Client: The site on Jac1, a mitochondrial J-type co-chaperone from Schizosaccharomyces pombe, is a helical surface where methionines and leucines lie among acidic side chains. How can a nanobody cover the greasy parts without leaving buried charges unpaired?

The target: FHSSSCQSEAKNFYKQFEGDISDPPPKGPFDIDLGALKSSYLRKMKTLHPDVAQGKDAALAQRDSAELSKAYNTLKAPLTRAEYILQLQGINPVSEDISNSDPEFLMEIMDVHENISASRDSPEKLLQLSQENQGRKVQEINEIRKAMESSNWDSALLYVNRLRYWNTIDKILHDL

The starting nanobody: EVQLVESGGGLVQPGGSLTLSCAASGFTFSSNALAWYRQAPGKKRELVAGITSGGSTVYMDSVKGRFTISRDNAKNSVYLQMNSLRAEDTAVYYCARHPWFYGSFDYWGQGTLVTVSS

The predicted pose of the binder on its target:
Amino acid sequence: FHSSSCQSEAKNFYKQFEGDISDPPPKGPFDIDLGALKSSYLRKMKTLHPDVAQGKDAALAQRDSAELSKAYNTLKAPLTRAEYILQLQGINPVSEDISNSDPEFLMEIMDVHENISASRDSPEKLLQLSQENQGRKVQEINEIRKAMESSNWDSALLYVNRLRYWNTIDKILHDL
Amino acid sequence: EVQLVESGGGLVQPGGSLTLSCAASGFTFSSNALAWYRQAPGKKRELVAGITSGGSTVYMDSVKGRFTISRDNAKNSVYLQMNSLRAEDTAVYYCARHPWFYGSFDYWGQGTLVTVSS
């Protein structure tokens, strides 16, 4: 029988794509080659096709394909990737306390919501607000990358929480 | 060109009051969030109070209940009323446009010194 490291690696979403993408921080970079990730996902999904199996083996292939899809969808987006990496470090990625303790961030959120409300009837202004929000997301992602590559997990959590707010703003702007 | 000019600083005893003023020009004042920051010797610059374009306010915890930010869009001015001043409020106070303007620069005034001493 073998060590617990084999079981640990089987549970890790990055291990689902071993050989095709780099290890997560702190061992590897935060960024993932999304083309490599998608190619690996599609190839591995083909090998889970139940052409050669029925019944029990088909049920296992469907469960394994669902797990692979979850890993892919988690790793392909910066927010869910960052949340997963924090979970690997034993850190709960969701915290309301951080947003309440940063009055400058609270001001940014309030001003953005007020500008959205004031611009509801102007598609041109809403497009400008959406473009500004993409800039905020890029900045937060850059700070997440920096924090995780230097193992500054408290900073990483801070910026993950900020990115989550801007993703919510994106949804609000797109649903208008 | 964008200009932010602070005034109203000075020497005051603990428990005293001061009103800081900031005159703004070179941008559409009513469409911009404004803030007061301060920097004490050996410390990084920190937000004291902010006011959004719509008039909503935010304060750091240590000044809440003692300081009041306000704006007068007709005069292109933002104010900081400081009451119940303490020694730890000693700093250079800066007026600024909020730093998250997409595609714009972050601009600060020259600052005005507030000294709280007996």
């Amino acid at each position: 029988f073998h060590s617990s490291s084999c079981q640990s690696e089987a549970k890790n979403f990055y291990k689902q794509f071993e050989g095709d993408i780099s290890d997560p921080p702190p061992k590897g970079p935060f960024d993932i080659d999304l083309g490599a990730l998608k190619s690996s996902y599609l190839r591995k999904m083909k090998t889970l096709h139940p052409d050669v199996a029925q019944g029990k083996d088909a049920a296992l292939a469907q469960r394994d394909s669902a797990e692979l899809s979850k890993a892919y969808n988690t790793l392909k987006a910066p927010l869910t990737r960052a949340e997963y990496i924090l979970q690997l470090q034993g850190i709960n990625p969701v915290s309301e306390d951080i947003s309440n303790s940063d009055p400058e961030f609270l001001m940014e959120i309030m001003d953005v919501h007020e500008n959205i409300s004031a611009s509801r009837d102007s598609p041109e202004k809403l497009l400008q607000l959406s473009q500004e929000n993409q800039g905020r997301k890029v900045q937060e992602i850059n700070e997440i990358r920096k924090a995780m590559e230097s193992s500054n997990w408290d900073s990483a959590l801070l910026y993950v929480n900020r990115l989550r707010y801007w993703n919510t703003i994106d949804k609000i702007l797109h649903d208008l | 060109e964008v200009q932010l000019v602070e005034s109203g600083g000075g020497l005051v005893q603990p428990g005293g009051s001061l009103t800081l003023s900031c005159a703004a020009s070179g941008f559409t004042f009513s469409s911009n969030a404004l803030a007061w920051y301060r920097q004490a010797p050996g410390k990084k610059r920190e937000l004291v109070a902010g006011i959004t374009s719509g008039g909503s306010t935010v304060y750091m915890d240590s000044v809440k209940g003692r300081f009041t930010i306000s704006r007068d869009n007709a005069k292109n001015s933002v104010y900081l009323q400081m009451n119940s001043l303490r020694a730890e409020d000693t700093a250079v106070y800066y007026c600024a446009r909020h730093p998250w303007f997409y595609g714009s620069f972050d601009y600060w005034g020259q600052g005005t010194l507030v000294t709280v001493s007996s």

Consultant: Every structure and outcome here is computed, and none is measured. Numbering runs sequentially along each chain, without an antibody scheme. Each candidate is built on the incumbent, the best design so far, and compared with it.

Client: Any binding penalty from Ala33Leu in CDR1 with Gly50Met and Tyr59Val in CDR2?

Consultant: None predicted, and no bonus either. Leu33 and Met50 rest against the target's Met107 and neighbouring glutamates, where their predecessors only grazed the surface, while Val59 makes no lasting contact. Other binder residues give up packing on target Pro103 and Met107, perhaps cancelling the gain. The incumbent stays.

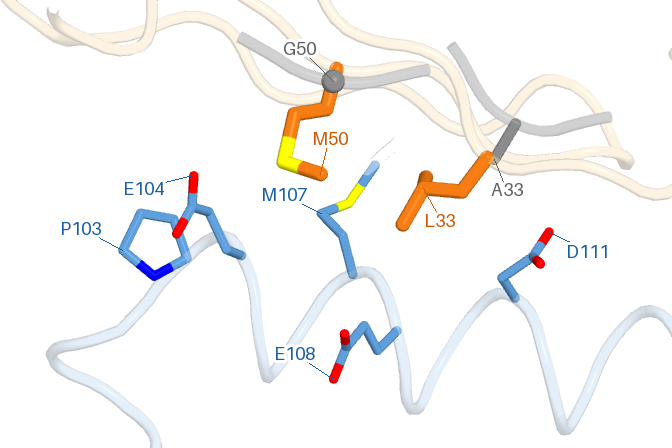
Ala33Leu and Gly50Met, with old side chains gray, new ones orange and target residues, including Glu104, Met107 and Glu108, blue. Here and below, any dashes link polar atoms that lie close in one sampled model; a bond that most other predictions lack is treated as absent in the text.

Client: Is His98Tyr with Phe101Leu, both in CDR3, favourable for binding?

Consultant: No, it is predicted to be very unfavourable. His98 lies against target Met107 and Glu108, whereas Phe101 has no steady partner. The candidate cannot be placed reliably, so the cause is uncertain.

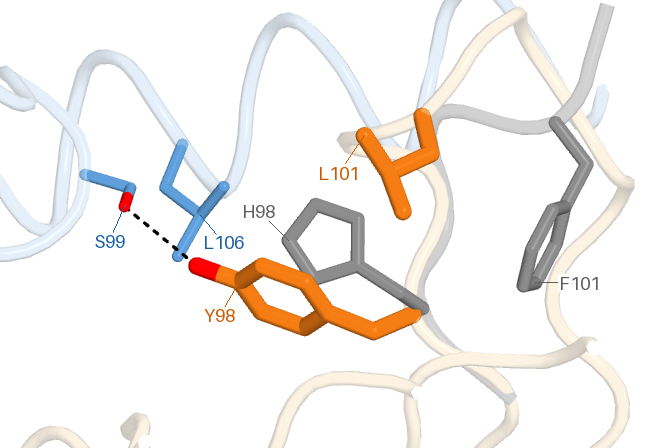
His98Tyr and Phe101Leu near target Ser99 and Leu106, with the old binder laid onto the new pose.

Client: Does Phe101Tyr alone raise, lower or preserve binding?

Consultant: It preserves predicted binding. Tyr101 reaches target Glu132, and the binder's Trp100 trades Arg136 for Met107 and Asp111, but some packing elsewhere disappears. It is not kept.

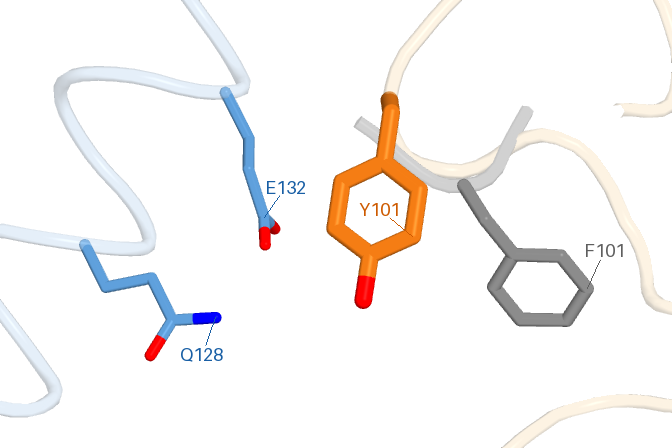
Phe101Tyr with target Gln128 and Glu132.

Client: With His98Tyr, Tyr102Ser and Gly103Arg in CDR3, does the nanobody bind less or more avidly?

Consultant: Far less avidly in the prediction, again with no trustworthy pose. Of the three original residues, only His98 touches the target steadily. Both collapses share Tyr98, suggesting that its large ring fits poorly, though neither isolates it.

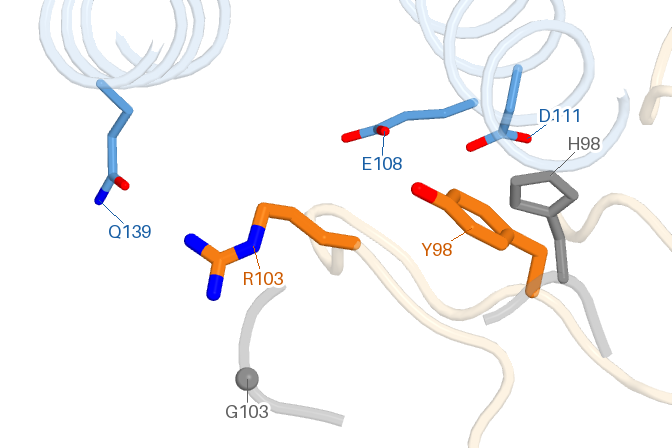
His98Tyr and Gly103Arg near target Glu108, Asp111 and Gln139, with the old binder laid onto the new pose.

Client: Does pairing Asn32Tyr in CDR1 with Phe101Tyr gain or lose affinity?

Consultant: It gains predicted affinity and becomes the incumbent. Tyr101 again meets target Glu132. Since that replacement alone is neutral, Tyr32 seems to help here, but neither residue at 32 has a steady contact to explain why.

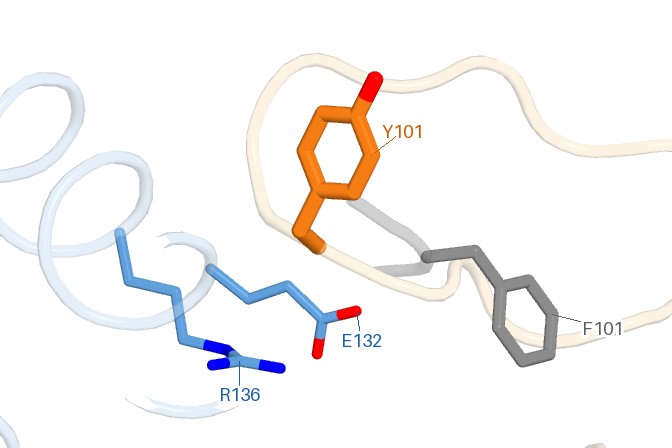
Phe101Tyr with target Glu132 and Arg136.

Client: Does the candidate with Thr57Leu in CDR2 and Tyr102Thr bind more tightly than the incumbent?

Consultant: No, slightly less tightly, as modelled. Binder position 57 only brushes target Met110 either way. In this incumbent Tyr102 covers target Gly135 and Gln139, and the shorter threonine loses both, a plausible source of the cost.

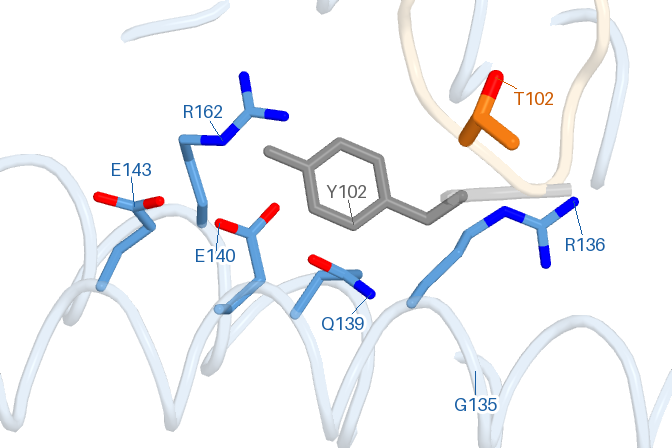
Tyr102Thr with target Gly135, Arg136 and Gln139.

Client: Any penalty from His98Arg?

Consultant: None expected, but no bonus, so it is set aside. Arg98 exchanges histidine's packing on target Met107 and Glu108 for a salt bridge to Glu104. Meanwhile the binder's Ser53 loses hydrogen bonds to Asp111 and Asn115, which may offset the bridge.

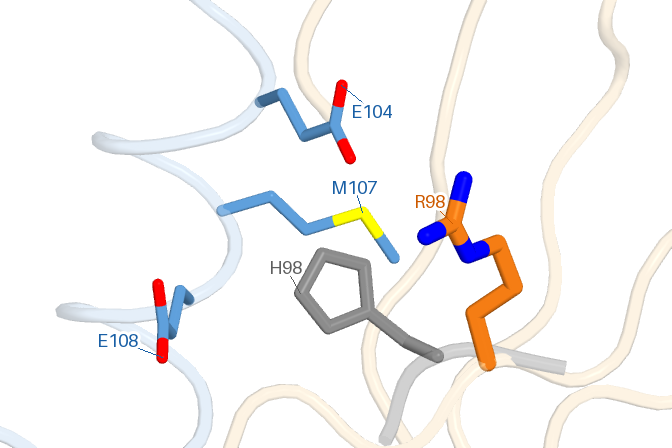
His98Arg with target Glu104, Met107 and Glu108.

Client: Is His98Arg favourable together with Tyr102Ser and Gly103Tyr?

Consultant: Yes, slightly, by prediction, and all three carry forward. Arg98 now pairs with target Asp111. Ser102 gives up the old ring's packing, while Tyr103 lies across target Glu108, Arg136 and Gln139, where glycine offered nothing. The binder's Trp100 adds Asn115 and Lys125 as partners. The loop appears to resettle, and no single replacement earns the credit.

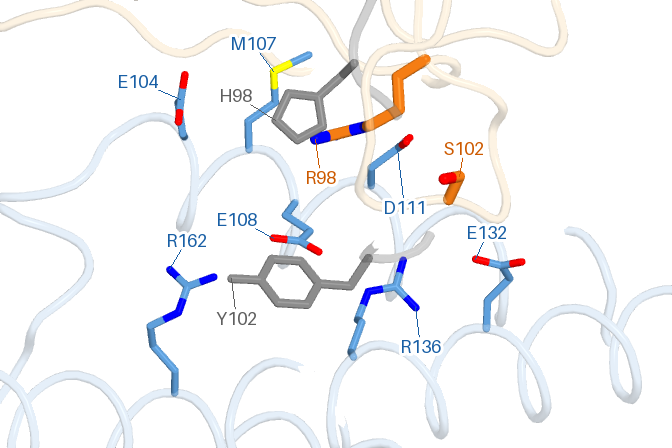
His98Arg and Tyr102Ser with target Glu108, Asp111, Glu132 and Arg136.

Client: Indicate whether Ser53His in CDR2 with Arg98Gln raises, lowers or preserves binding.

Consultant: It lowers predicted binding sharply, leaving no dependable pose. Ser53 hydrogen-bonds to target Asn115, and Arg98 bridges to Asp111. Histidine may crowd the first spot and neutral glutamine cannot form a salt bridge, so either could be responsible.

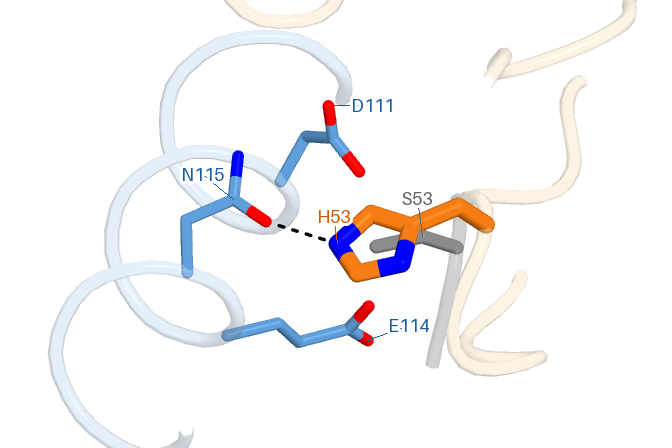
Ser53His with target Asp111, Glu114 and Asn115.

Client: Is binding less or more avid with Tyr103Arg, Ser104Gly and Phe105Tyr in CDR3?

Consultant: About equally avid, as computed, so the incumbent stands. Arg103 forms a salt bridge with target Glu132 and hydrogen bonds to Gln139 and the Gly135 backbone. However, the more polar Tyr105 scarcely reaches target Met107, which phenylalanine rests on. Binder position 104 has no steady partner either way.

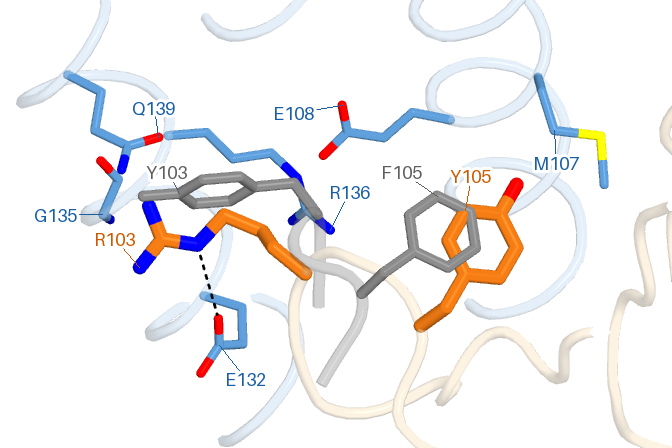
Tyr103Arg and Phe105Tyr with target Met107, Glu132, Gly135 and Gln139.

Client: Tell me whether Tyr32Asn with Tyr101Leu gains or loses affinity.

Consultant: Neither; predicted affinity is about unchanged, and the pair is not adopted. Leu101 leans on target Gln128 instead of Glu132, while binder position 32 stays out of contact. An aromatic ring at 101 seems dispensable here.

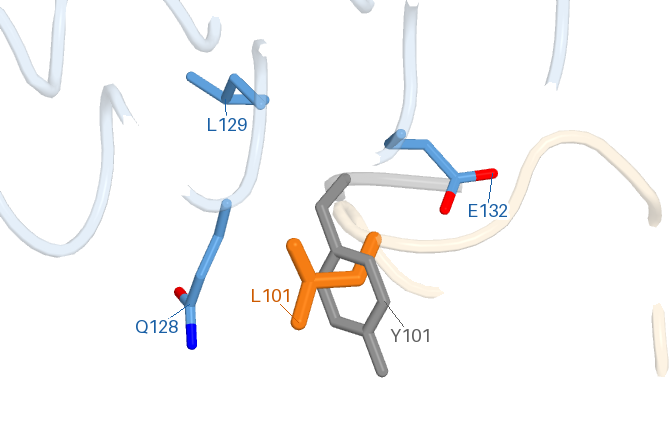
Tyr101Leu with target Gln128, Leu129 and Glu132.

Client: Does Tyr103Arg by itself make binding tighter?

Consultant: No, it is modelled as about equally tight, and tyrosine stays. Arginine gains the bridge to target Glu132 and the bond to Gly135, but leaves Glu108. The cost of stripping water from charged groups may absorb the benefit.

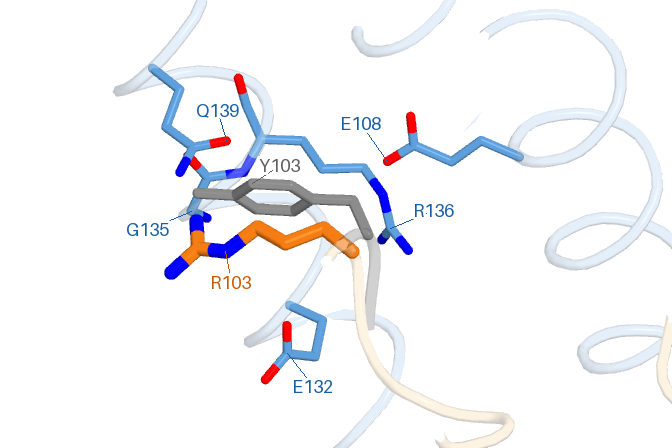
Tyr103Arg with target Glu108, Glu132 and Gly135.

Client: Any penalty from combining Tyr103Arg with Arg97Ala, at the base of CDR3?

Consultant: None; it is a predicted bonus, and both are kept. Arg103 engages target Glu132 and Gly135 much as it does alone, so the difference points to Ala97. Neither residue at 97 contacts the target steadily, so an effect on loop shape is only a guess.

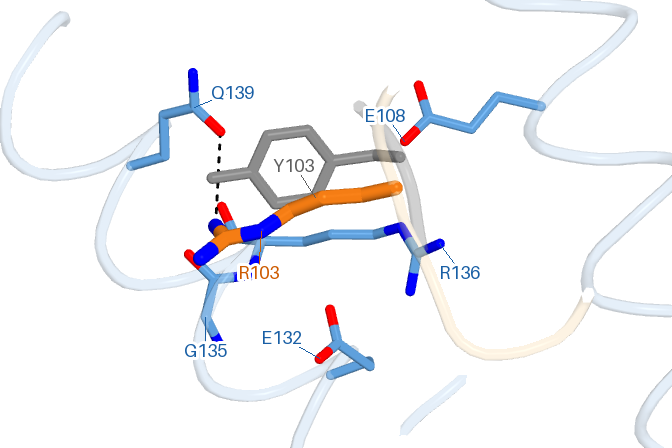
Tyr103Arg with target Glu132, Gly135, Arg136 and Gln139.

Client: Is Ser104Gly with Phe105Tyr favourable on this incumbent?

Consultant: No, the prediction is unfavourable, despite some new contacts elsewhere. Binder position 104 remains unengaged, and Tyr105 again loosens the contact with target Met107. A hydroxyl probably suits that greasy neighbour poorly, although the replacement is not isolated.

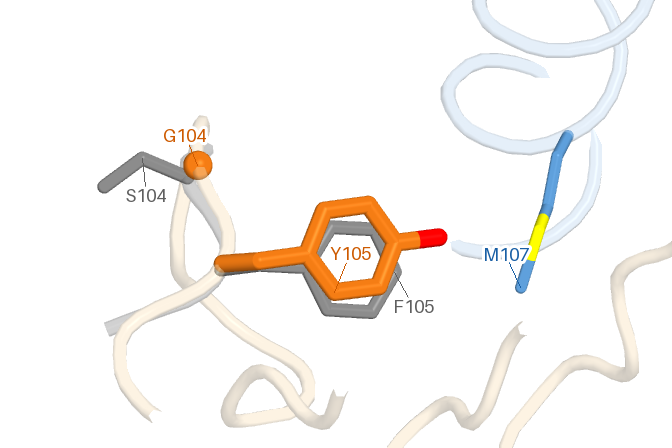
Phe105Tyr and Ser104Gly with target Met107.

Client: Does Ser104Gly with Tyr32Asn raise, lower or preserve binding?

Consultant: It raises predicted binding, giving a new incumbent. Neither position touches the target steadily before or after, so contacts do not explain it. Gly104's presence in an improved candidate does strengthen the suspicion against Tyr105.

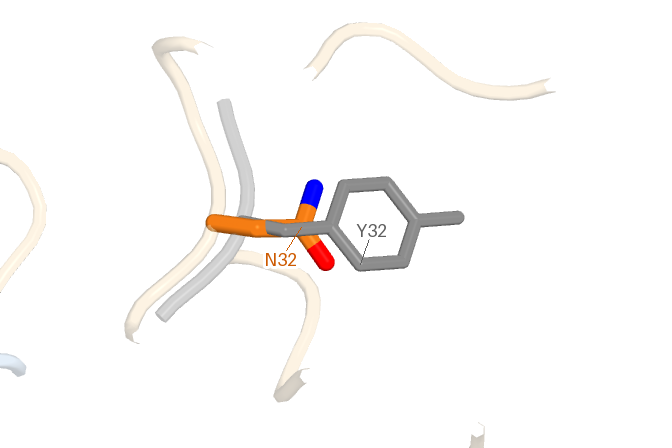
Tyr32Asn, with no target residue near enough to draw.

Client: Does the Arg103Thr candidate bind less or more avidly than the incumbent?

Consultant: Slightly less avidly, by prediction. Threonine still touches target Glu132 and Arg136 but loses the salt bridge and the bond to Gly135. The binder's Tyr37 and Val58 also shed packing. Arginine's reach and charge seem modestly useful here.

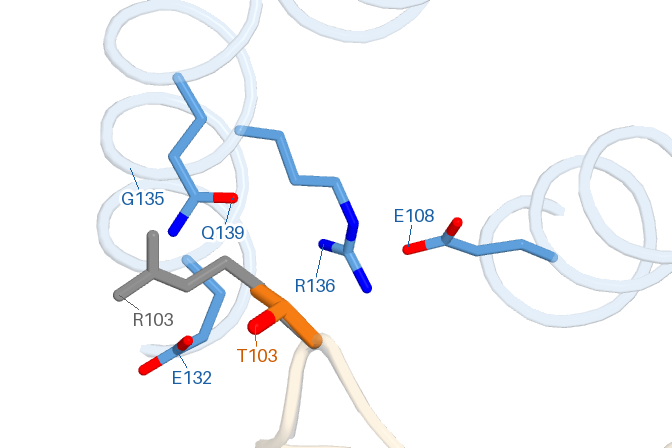
Arg103Thr with target Glu132, Gly135 and Arg136.

Client: Which design is best overall?

Consultant: The one carrying Arg97Ala, His98Arg, Phe101Tyr, Tyr102Ser, Gly103Arg and Ser104Gly, with Asn32 restored. It is predicted to bind far better than the start, with moderate confidence in its interface.

Its sequence: EVQLVESGGGLVQPGGSLTLSCAASGFTFSSNALAWYRQAPGKKRELVAGITSGGSTVYMDSVKGRFTISRDNAKNSVYLQMNSLRAEDTAVYYCAARPWYSRGFDYWGQGTLVTVSS

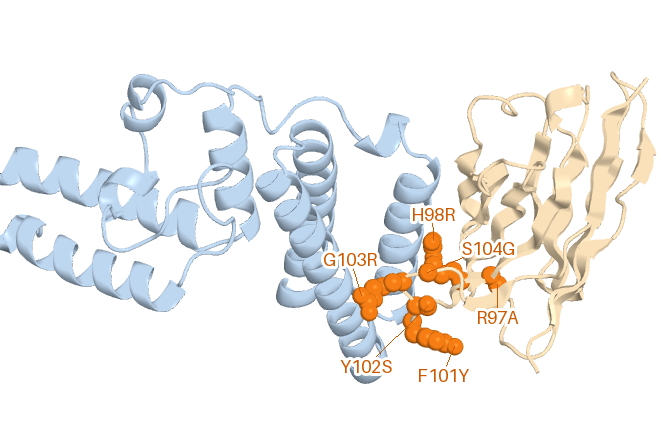
The final complex, target pale blue and binder pale orange, with side chains that differ from the start as orange spheres.

Client: What does this target want from a binder?

Consultant: The predictions favour nonpolar cover bordered by partners for the acids. The binder's Leu47, Val58 and Phe105 cover the target's Pro103, Leu106 and Met107 patch, while Trp100 lies along target Lys125, Gln128 and Leu129. Framework Tyr37 hydrogen-bonds to Glu104, and the small CDR2 residues Thr52, Ser53, Gly54 and Ser56 serve Asp111 and Glu114. Arginines at binder positions 98 and 103 pair with Asp111 and Glu132, though each is neutral when introduced alone and advances only alongside other loop changes. Small residues at 97 and 104 accompany gains without steady contacts.

The predictions argue against tyrosine at binder position 98 or 105, and against Ser53His with Arg98Gln, though all of that evidence comes from combined replacements. They also discourage adding contacts at the expense of existing ones.